Q: The target is snaclec CHH-B subunit beta, from Crotalus: DCPSDWSSYEGHCYRVFQQEMTWDDAEKFCTQQHTGGHLVSFRSSEEVDFLVSILKFDLFWMGWRDIWNERRLQWSDGTKVNYKAWSAEPECIVCRATDNQWLSTSCSKTHNVVCKF

The starting antibody Fv is: VH: QVQLQESGAELVRPGASVKLSCKASGYTFTNYTMNWVKQRPGQGLEWIGNINPYNGYTNYNQKFKDKATLTVDKSSNTAYIQLSSPTSEDSAVYYCTRGSDWFDYWGQGTTLTVSA VL: DIQLTQSPALMSASPGEKVTMTCSASSSLRPVYWYQQKPRSSPKPWIYLTKKLASGVPARFSGSGSGTSYSLTISSMEAEDAATYYCQQHTSDPITFGGGTKLELK

Backbone model:
């Protein structure tokens, strides 16, 4: 059973928040809402359809970010990546609910929050 | 039941700073963005800006950035708008309203009159 | 700033008539929101995500549109529908509203 104000779908609990935050703040916010809480992830198109039925906005953060820019970059010679001079900020993923498209955007932009646990 | 209760009508002289309030109840105050919207008589709606009560971040319509200051008091679930150096152009109804993209609950509005 | 132009600014309809009002944007939007406001009252949420009806909104209302052109339709006018309707966008900051369409009962 899900807490009050959370919606249940296939063994998980979801809550939509009409608040825009950066990706990092949104993830932190979700962890503070409930034990095991995180930004939403999707296992199927049916799960997305469920969320669309309760959403009040078009764009929201997904619990996925491009780890190639954060954790997996390596120099081919094995030198640790301690210095970065990228001209663009790390990429994060938003879902556009109206057409179920996943879009890459700067993690420092603000978007609405959907939490799952 | 969600309610946004705004402070009562204000009559002020030009230049006398004024602070209007919006007390929220029936929901967790820090879970929703609070907005302020201005409506002059016979005119449409203008978005002034919003504040995220969770972290205090504000986002202002550039038109109002030197006029309005938005704050919240988490302990009283109250949002505020302070208008600096009011002029007759600031005479309007001011609404607080909840939401980031779609404003699902609105206060009853506070009428501000700036008299000569 | 994205400008929203609502037309007509003023219209009348008799009970039973179909009513359509439009909201045109200076650049492409996704999505649009609508509010109903009666005299001496605050705006009420009416249509969200272009086409979904807010709680308590009668089924005779519908919303449609894409790109730069959106509309609100009442399939059969009723006296209680007389009000001013505003469209709104948050595709881009700042949030902007249309100038409103005042719908009067004839």

A: All structures and binding changes here are computed predictions, not measurements.

Q: With each chain numbered sequentially, H: and L: marking heavy and light, and target residues unprefixed, what does H:D101R do?

A: Predicted binding is far weaker. This CDR-H3 aspartate rests against F57 and hydrogen-bonds to N112, despite the nearby negative E20. Arginine might seem a better partner for E20, but the variant has no reliable pose, perhaps because the longer side chain does not fit.

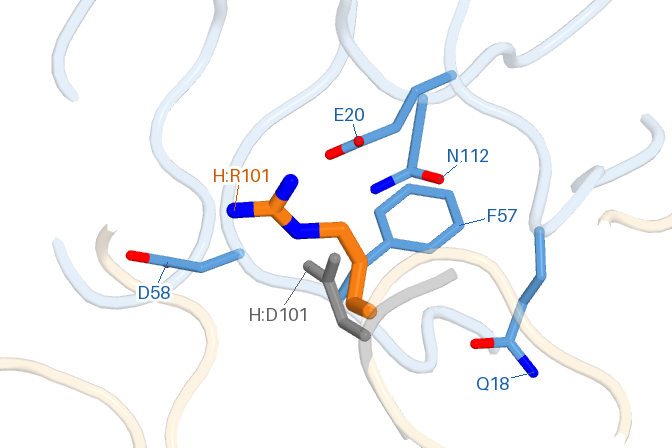
H:D101R overlaid on the earlier pose near E20, F57 and N112, with the old side chain gray, the new orange and target residues blue. Each close-up shows one of several predicted models, with close polar atoms joined by dashes; the text follows the consensus of the predictions, so the two can differ.

Q: What about L:R30S, in CDR-L1?

A: It weakens predicted binding. Arginine lies against R96 despite their like charges, whereas serine only grazes D58. The bond from L:K52 to the V52 backbone also goes. Lost reach may outweigh any relief from repulsion.

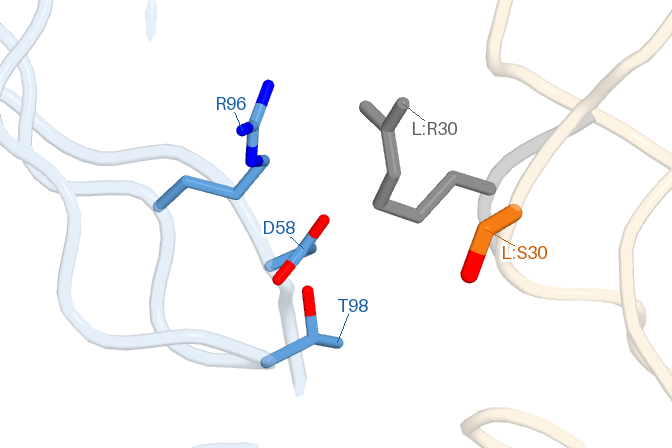
L:R30S beside D58, R96 and T98.

Q: And H:Y32W, in CDR-H1?

A: Predicted binding is stronger, making this the current lead. Both rings pack against Q18, but the backbones of H:S100 and H:D101 now hydrogen-bond to that glutamine. The larger ring may help settle it against CDR-H3.

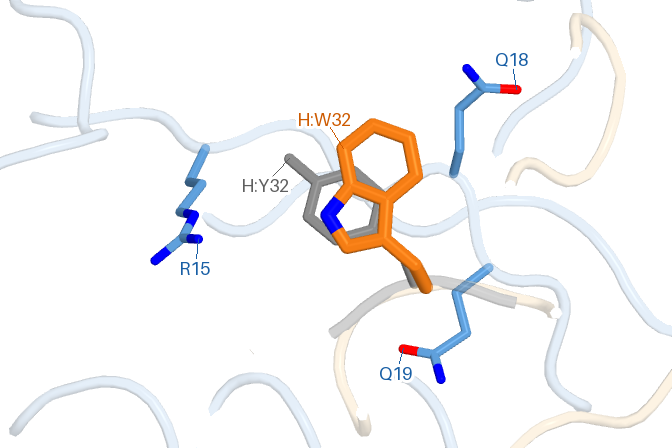
H:Y32W with R15, Q18 and Q19.

Q: How does nearby H:T30L fare?

A: Predicted binding is essentially unchanged, so threonine stays. Either residue bonds to Q19 through its backbone, which probably explains the tolerance.

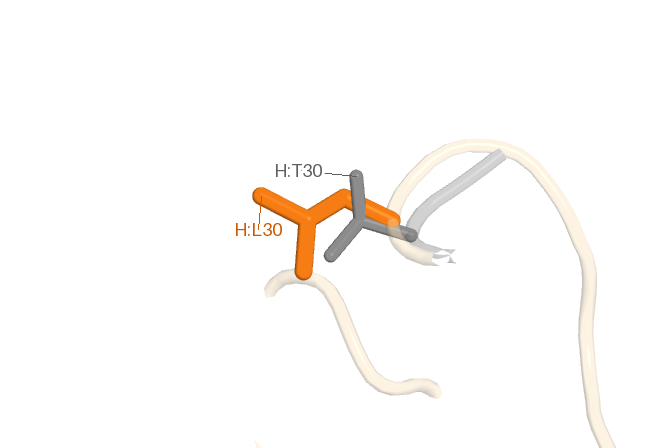
H:T30L, with no target residue close enough to draw.

Q: What if H:N52L and H:Y54I, in CDR-H2, accompany H:D101Y?

A: Binding is predicted to be much weaker. In the current lead, H:N52 hydrogen-bonds to Q19 and the E20 backbone, H:Y54 to Q32, and H:D101 to N112. Replacing all three polar partners leaves no dependable pose, and their effects cannot be separated.

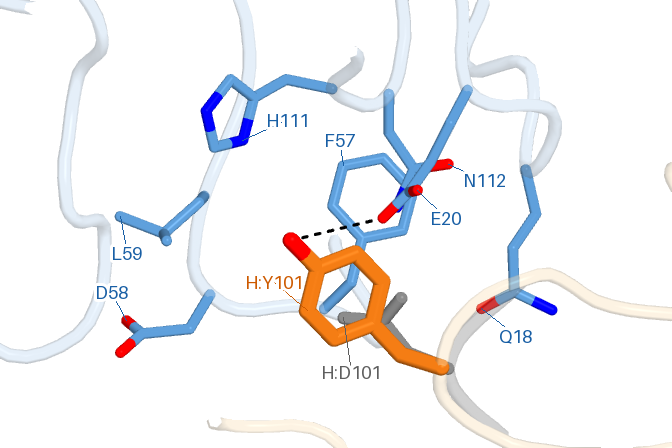
H:D101Y among Q18, E20, F57 and N112.

Q: What happens with H:S100Y, in CDR-H3?

A: Predicted binding weakens. Tyrosine keeps the backbone bond to Q18 and the packing against Q18 and E20, but merely leans on N112 where serine makes a hydrogen bond. A short polar side chain seems better suited.

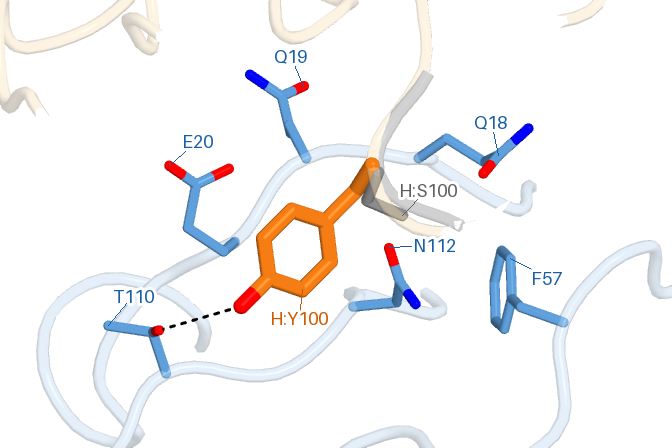
H:S100Y near Q18, E20 and N112.

Q: And a round combining H:T30N, H:T33F and H:S100H?

A: The result is far weaker predicted binding, with no trustworthy placement. The original residues all hold Q18 or Q19 through their backbones. Rings at H:33 and H:100 may crowd this close approach, though no mutation is isolated.

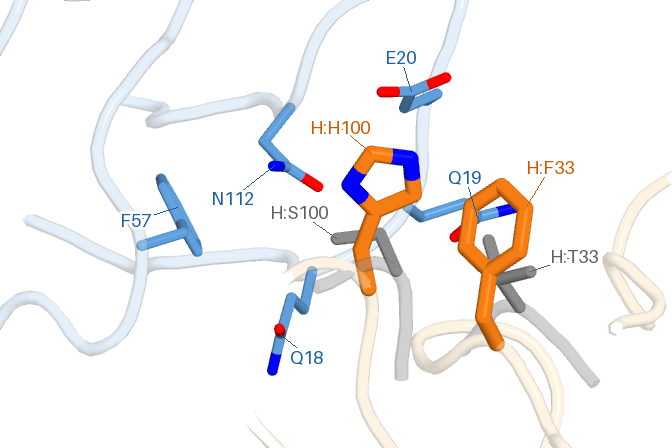
H:S100H and H:T33F around Q18, Q19 and E20.

Q: How about H:G99L, H:D101E and L:R30Y together?

A: Predicted binding is again much weaker. In the current lead, H:G99 skims Q18, H:D101 bonds to N112, and L:R30 hydrogen-bonds to T98 and forms a salt bridge with D99. Tyrosine cannot supply that charge, but the new pose is too uncertain to assign blame.

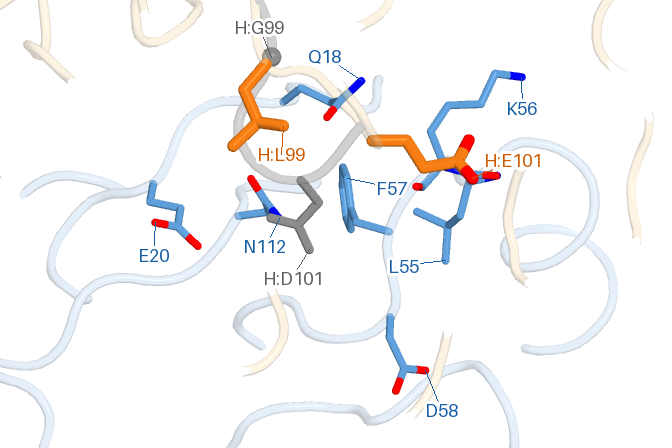
H:D101E and H:G99L overlaid on the earlier pose near Q18, F57 and N112.

Q: What does H:N52H do alone?

A: It makes predicted binding far weaker. Histidine touches Q19 and E20 without asparagine's hydrogen bonds to them, and the bonds from H:D101 to N112 and L:K52 to V52 disappear. The ring may disturb how the wider interface sits.

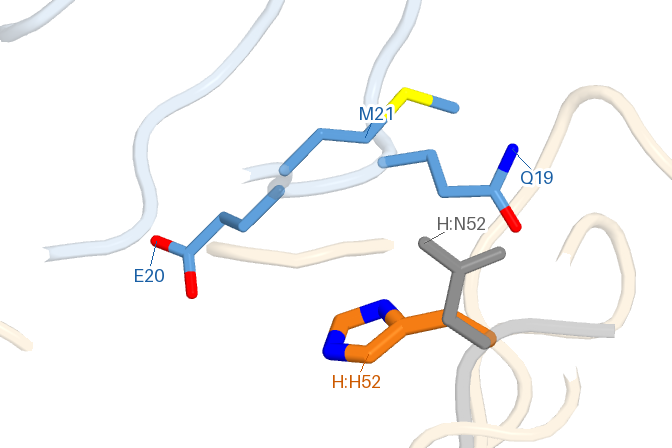
H:N52H beside Q19, E20 and M21.

Q: And H:W102F, in CDR-H3?

A: Stronger predicted binding makes this the current lead. Phenylalanine, like tryptophan, packs against K56 and bonds to Q18 through its backbone, so the contacts do not explain the gain.

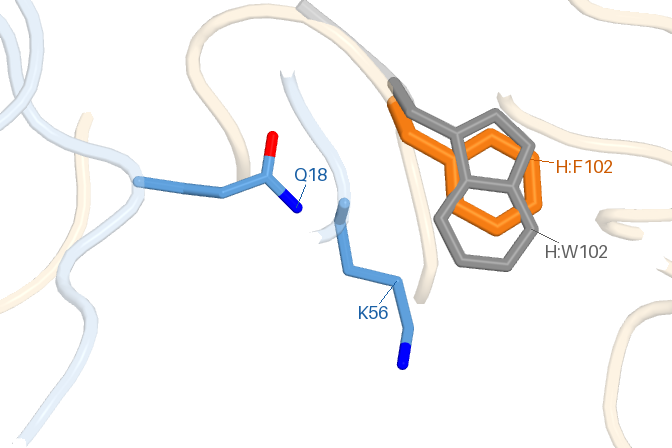
H:W102F with Q18 and K56.

Q: What about H:G99F in the same loop?

A: Binding comes out far weaker in the prediction. Glycine only brushes Q18, yet phenylalanine leaves no credible pose. Along with the earlier round containing leucine here, this suggests there is little room for a side chain.

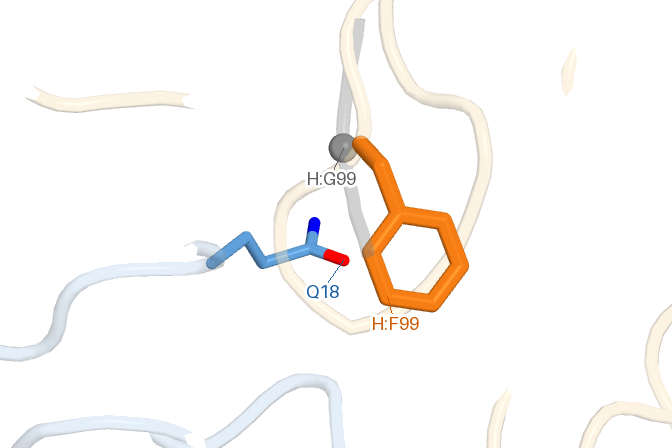
H:G99F overlaid on the earlier pose beside Q18.

Q: How does H:N31M fare in CDR-H1?

A: Predicted binding is weaker. Methionine keeps the F17 contact and reaches F29 and Q33, but H:N52 loses its bond to the E20 backbone. The added packing apparently does not repay the cost of fitting a longer residue.

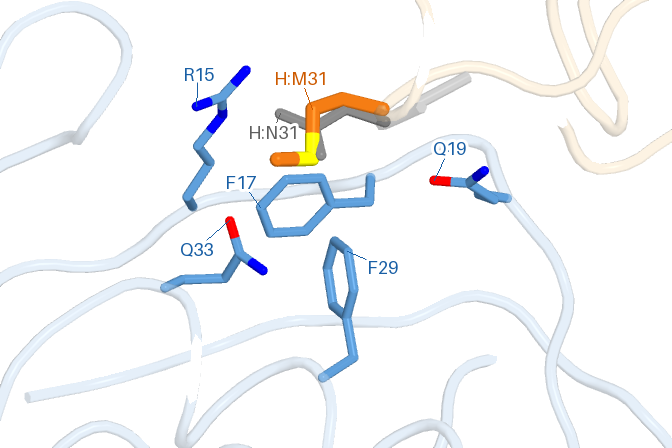
H:N31M near F17, F29 and Q33.

Q: And H:T30L and H:N31G with H:N55R, in CDR-H2?

A: Together they strengthen predicted binding, and all three enter the current lead. Arginine forms a salt bridge with D25, which asparagine hardly reached. Glycine gives up packing on F17, while H:T28 and H:W32 gain it and H:T28 hydrogen-bonds to R15. H:N52 loses both hydrogen bonds. The new charge pair and the room left by glycine may both help, but neither is isolated.

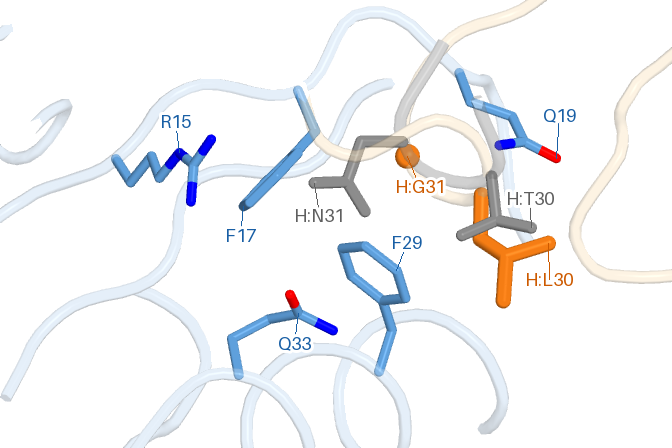
H:N31G and H:T30L with R15, F17 and Q19.

Q: What follows from H:Y54G?

A: Much weaker predicted binding. Tyrosine covers M21, D25 and F29 and hydrogen-bonds to Q32, while glycine has only a faint contact with Q19. A broad ring with a polar tip appears well matched to this largely helical patch.

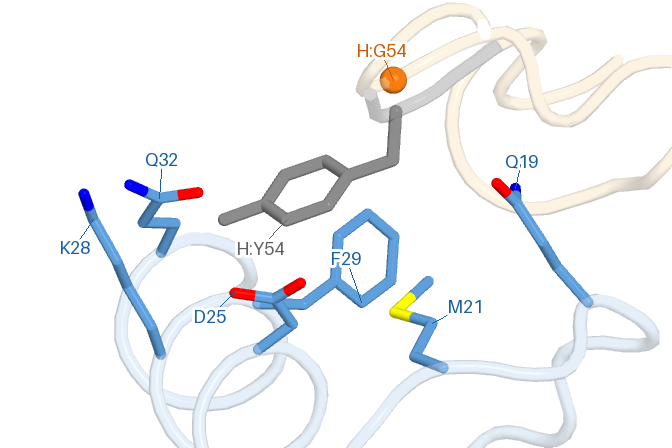
H:Y54G facing M21, D25, F29 and Q32.

Q: And H:G31E?

A: Binding is predicted to weaken. Glutamate gains a salt bridge with R15 and packs against F17, but H:T28 loses both those partners and H:W32 loses F17. Glycine's value may lie in letting its neighbours approach.

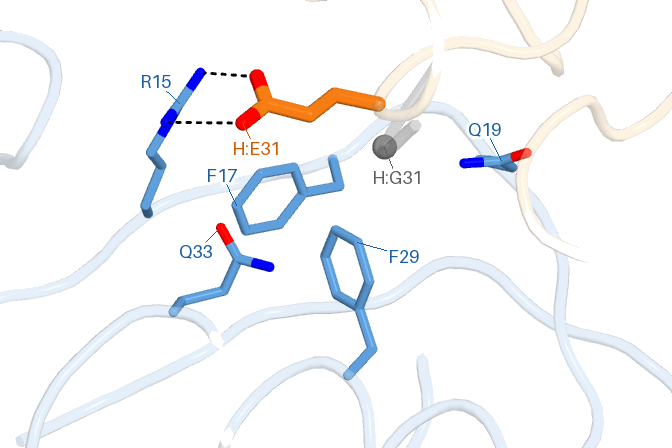
H:G31E beside R15 and F17.

Q: What does L:L49F do in CDR-L2?

A: It gives weaker predicted binding. Phenylalanine adds L55 and T98 to leucine's contacts with K56, F57 and D58, but H:D101 loses its bond to N112. The extra bulk may shift the fit nearby.

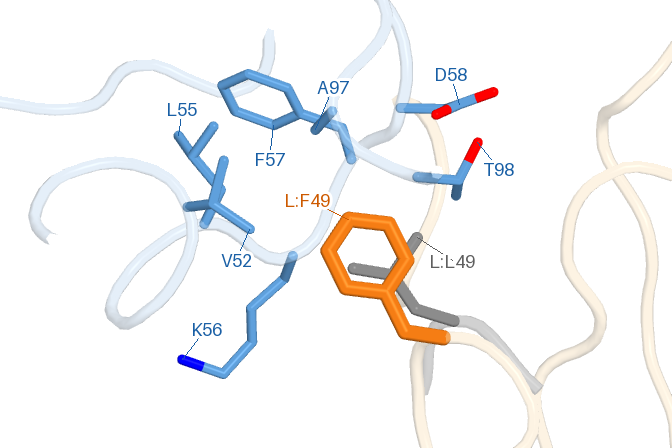
L:L49F among L55, K56, F57, D58 and T98.

Q: How do H:L30V, H:G31M and H:F102Y fare together?

A: Predicted binding is far weaker. Valine and tyrosine preserve their predecessors' contacts. Methionine settles against F17 and F29, while H:T28 and H:W32 lose F17 and the R15 bond goes. That echoes glutamate at H:31, although the other mutations may contribute.

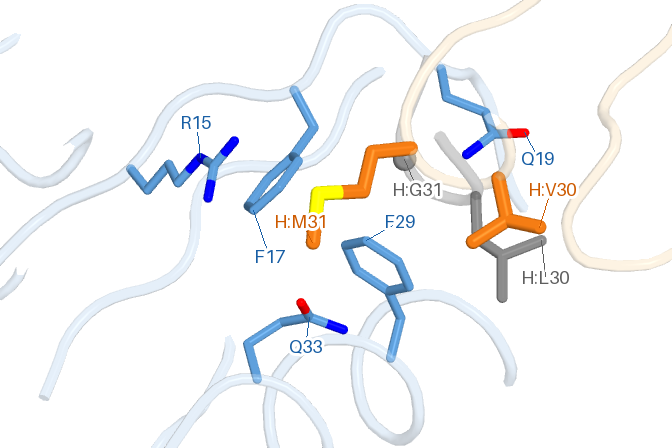
H:G31M and H:L30V near R15, F17 and F29.

Q: And L:L49Q?

A: The prediction is weaker binding. Glutamine still contacts K56 and F57 and adds a hydrogen bond to the F57 backbone, but no longer packs against D58. Taken with phenylalanine, this suggests a preference for a medium-sized nonpolar residue.

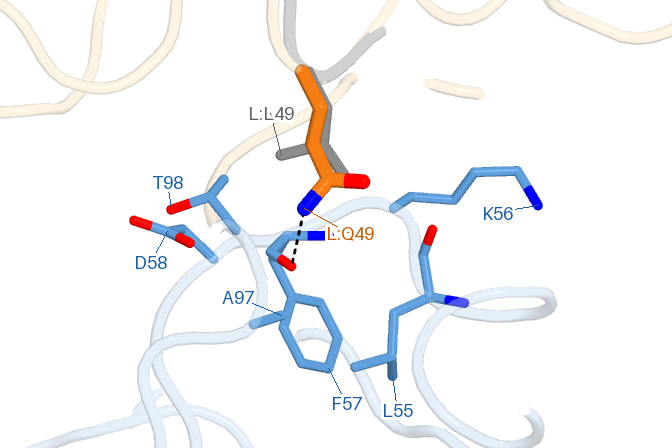
L:L49Q beside K56, F57 and D58.

Q: Which design is best overall?

A: The current lead, carrying H:T30L, H:N31G, H:Y32W, H:N55R and H:W102F. Its predicted binding is far stronger than the starting design's, and its interface is modelled with confidence.

Its sequence is: VH: QVQLQESGAELVRPGASVKLSCKASGYTFLGWTMNWVKQRPGQGLEWIGNINPYRGYTNYNQKFKDKATLTVDKSSNTAYIQLSSPTSEDSAVYYCTRGSDFFDYWGQGTTLTVSA VL: DIQLTQSPALMSASPGEKVTMTCSASSSLRPVYWYQQKPRSSPKPWIYLTKKLASGVPARFSGSGSGTSYSLTISSMEAEDAATYYCQQHTSDPITFGGGTKLELK

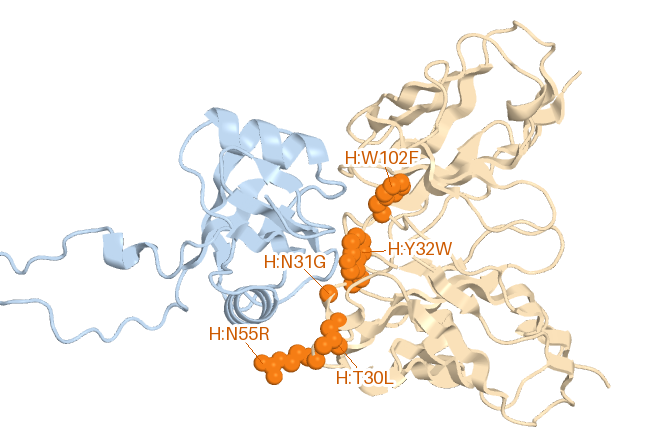
The whole final complex, with the target pale blue, the binder pale orange and side chains that differ from the start as orange spheres.

Q: What does this target want from a binder?

A: The predictions favor backbone hydrogen bonds to Q18 and Q19 from all three heavy-chain loops, surrounded by aromatics: tryptophan at H:32 against F17 and Q18, tyrosine at H:54 over M21 and F29, and phenylalanine at H:102 against K56. They favor short polar residues between these, with serine at H:100 and aspartate at H:101 bonding to N112, and asparagine at H:52 beside Q19.

On the light chain, they prefer leucine at L:49 across K56 to D58, and arginine at L:30 near D58 and D99. Arginine at H:55, paired with D25, has support only as part of a combination.

They disfavor bulk at H:31 and H:99, where glycine does best, rings at H:52 or H:100, arginine at H:101, and removing the H:54 ring. Extra contacts at one position often come with weaker predicted binding when other residues lose theirs.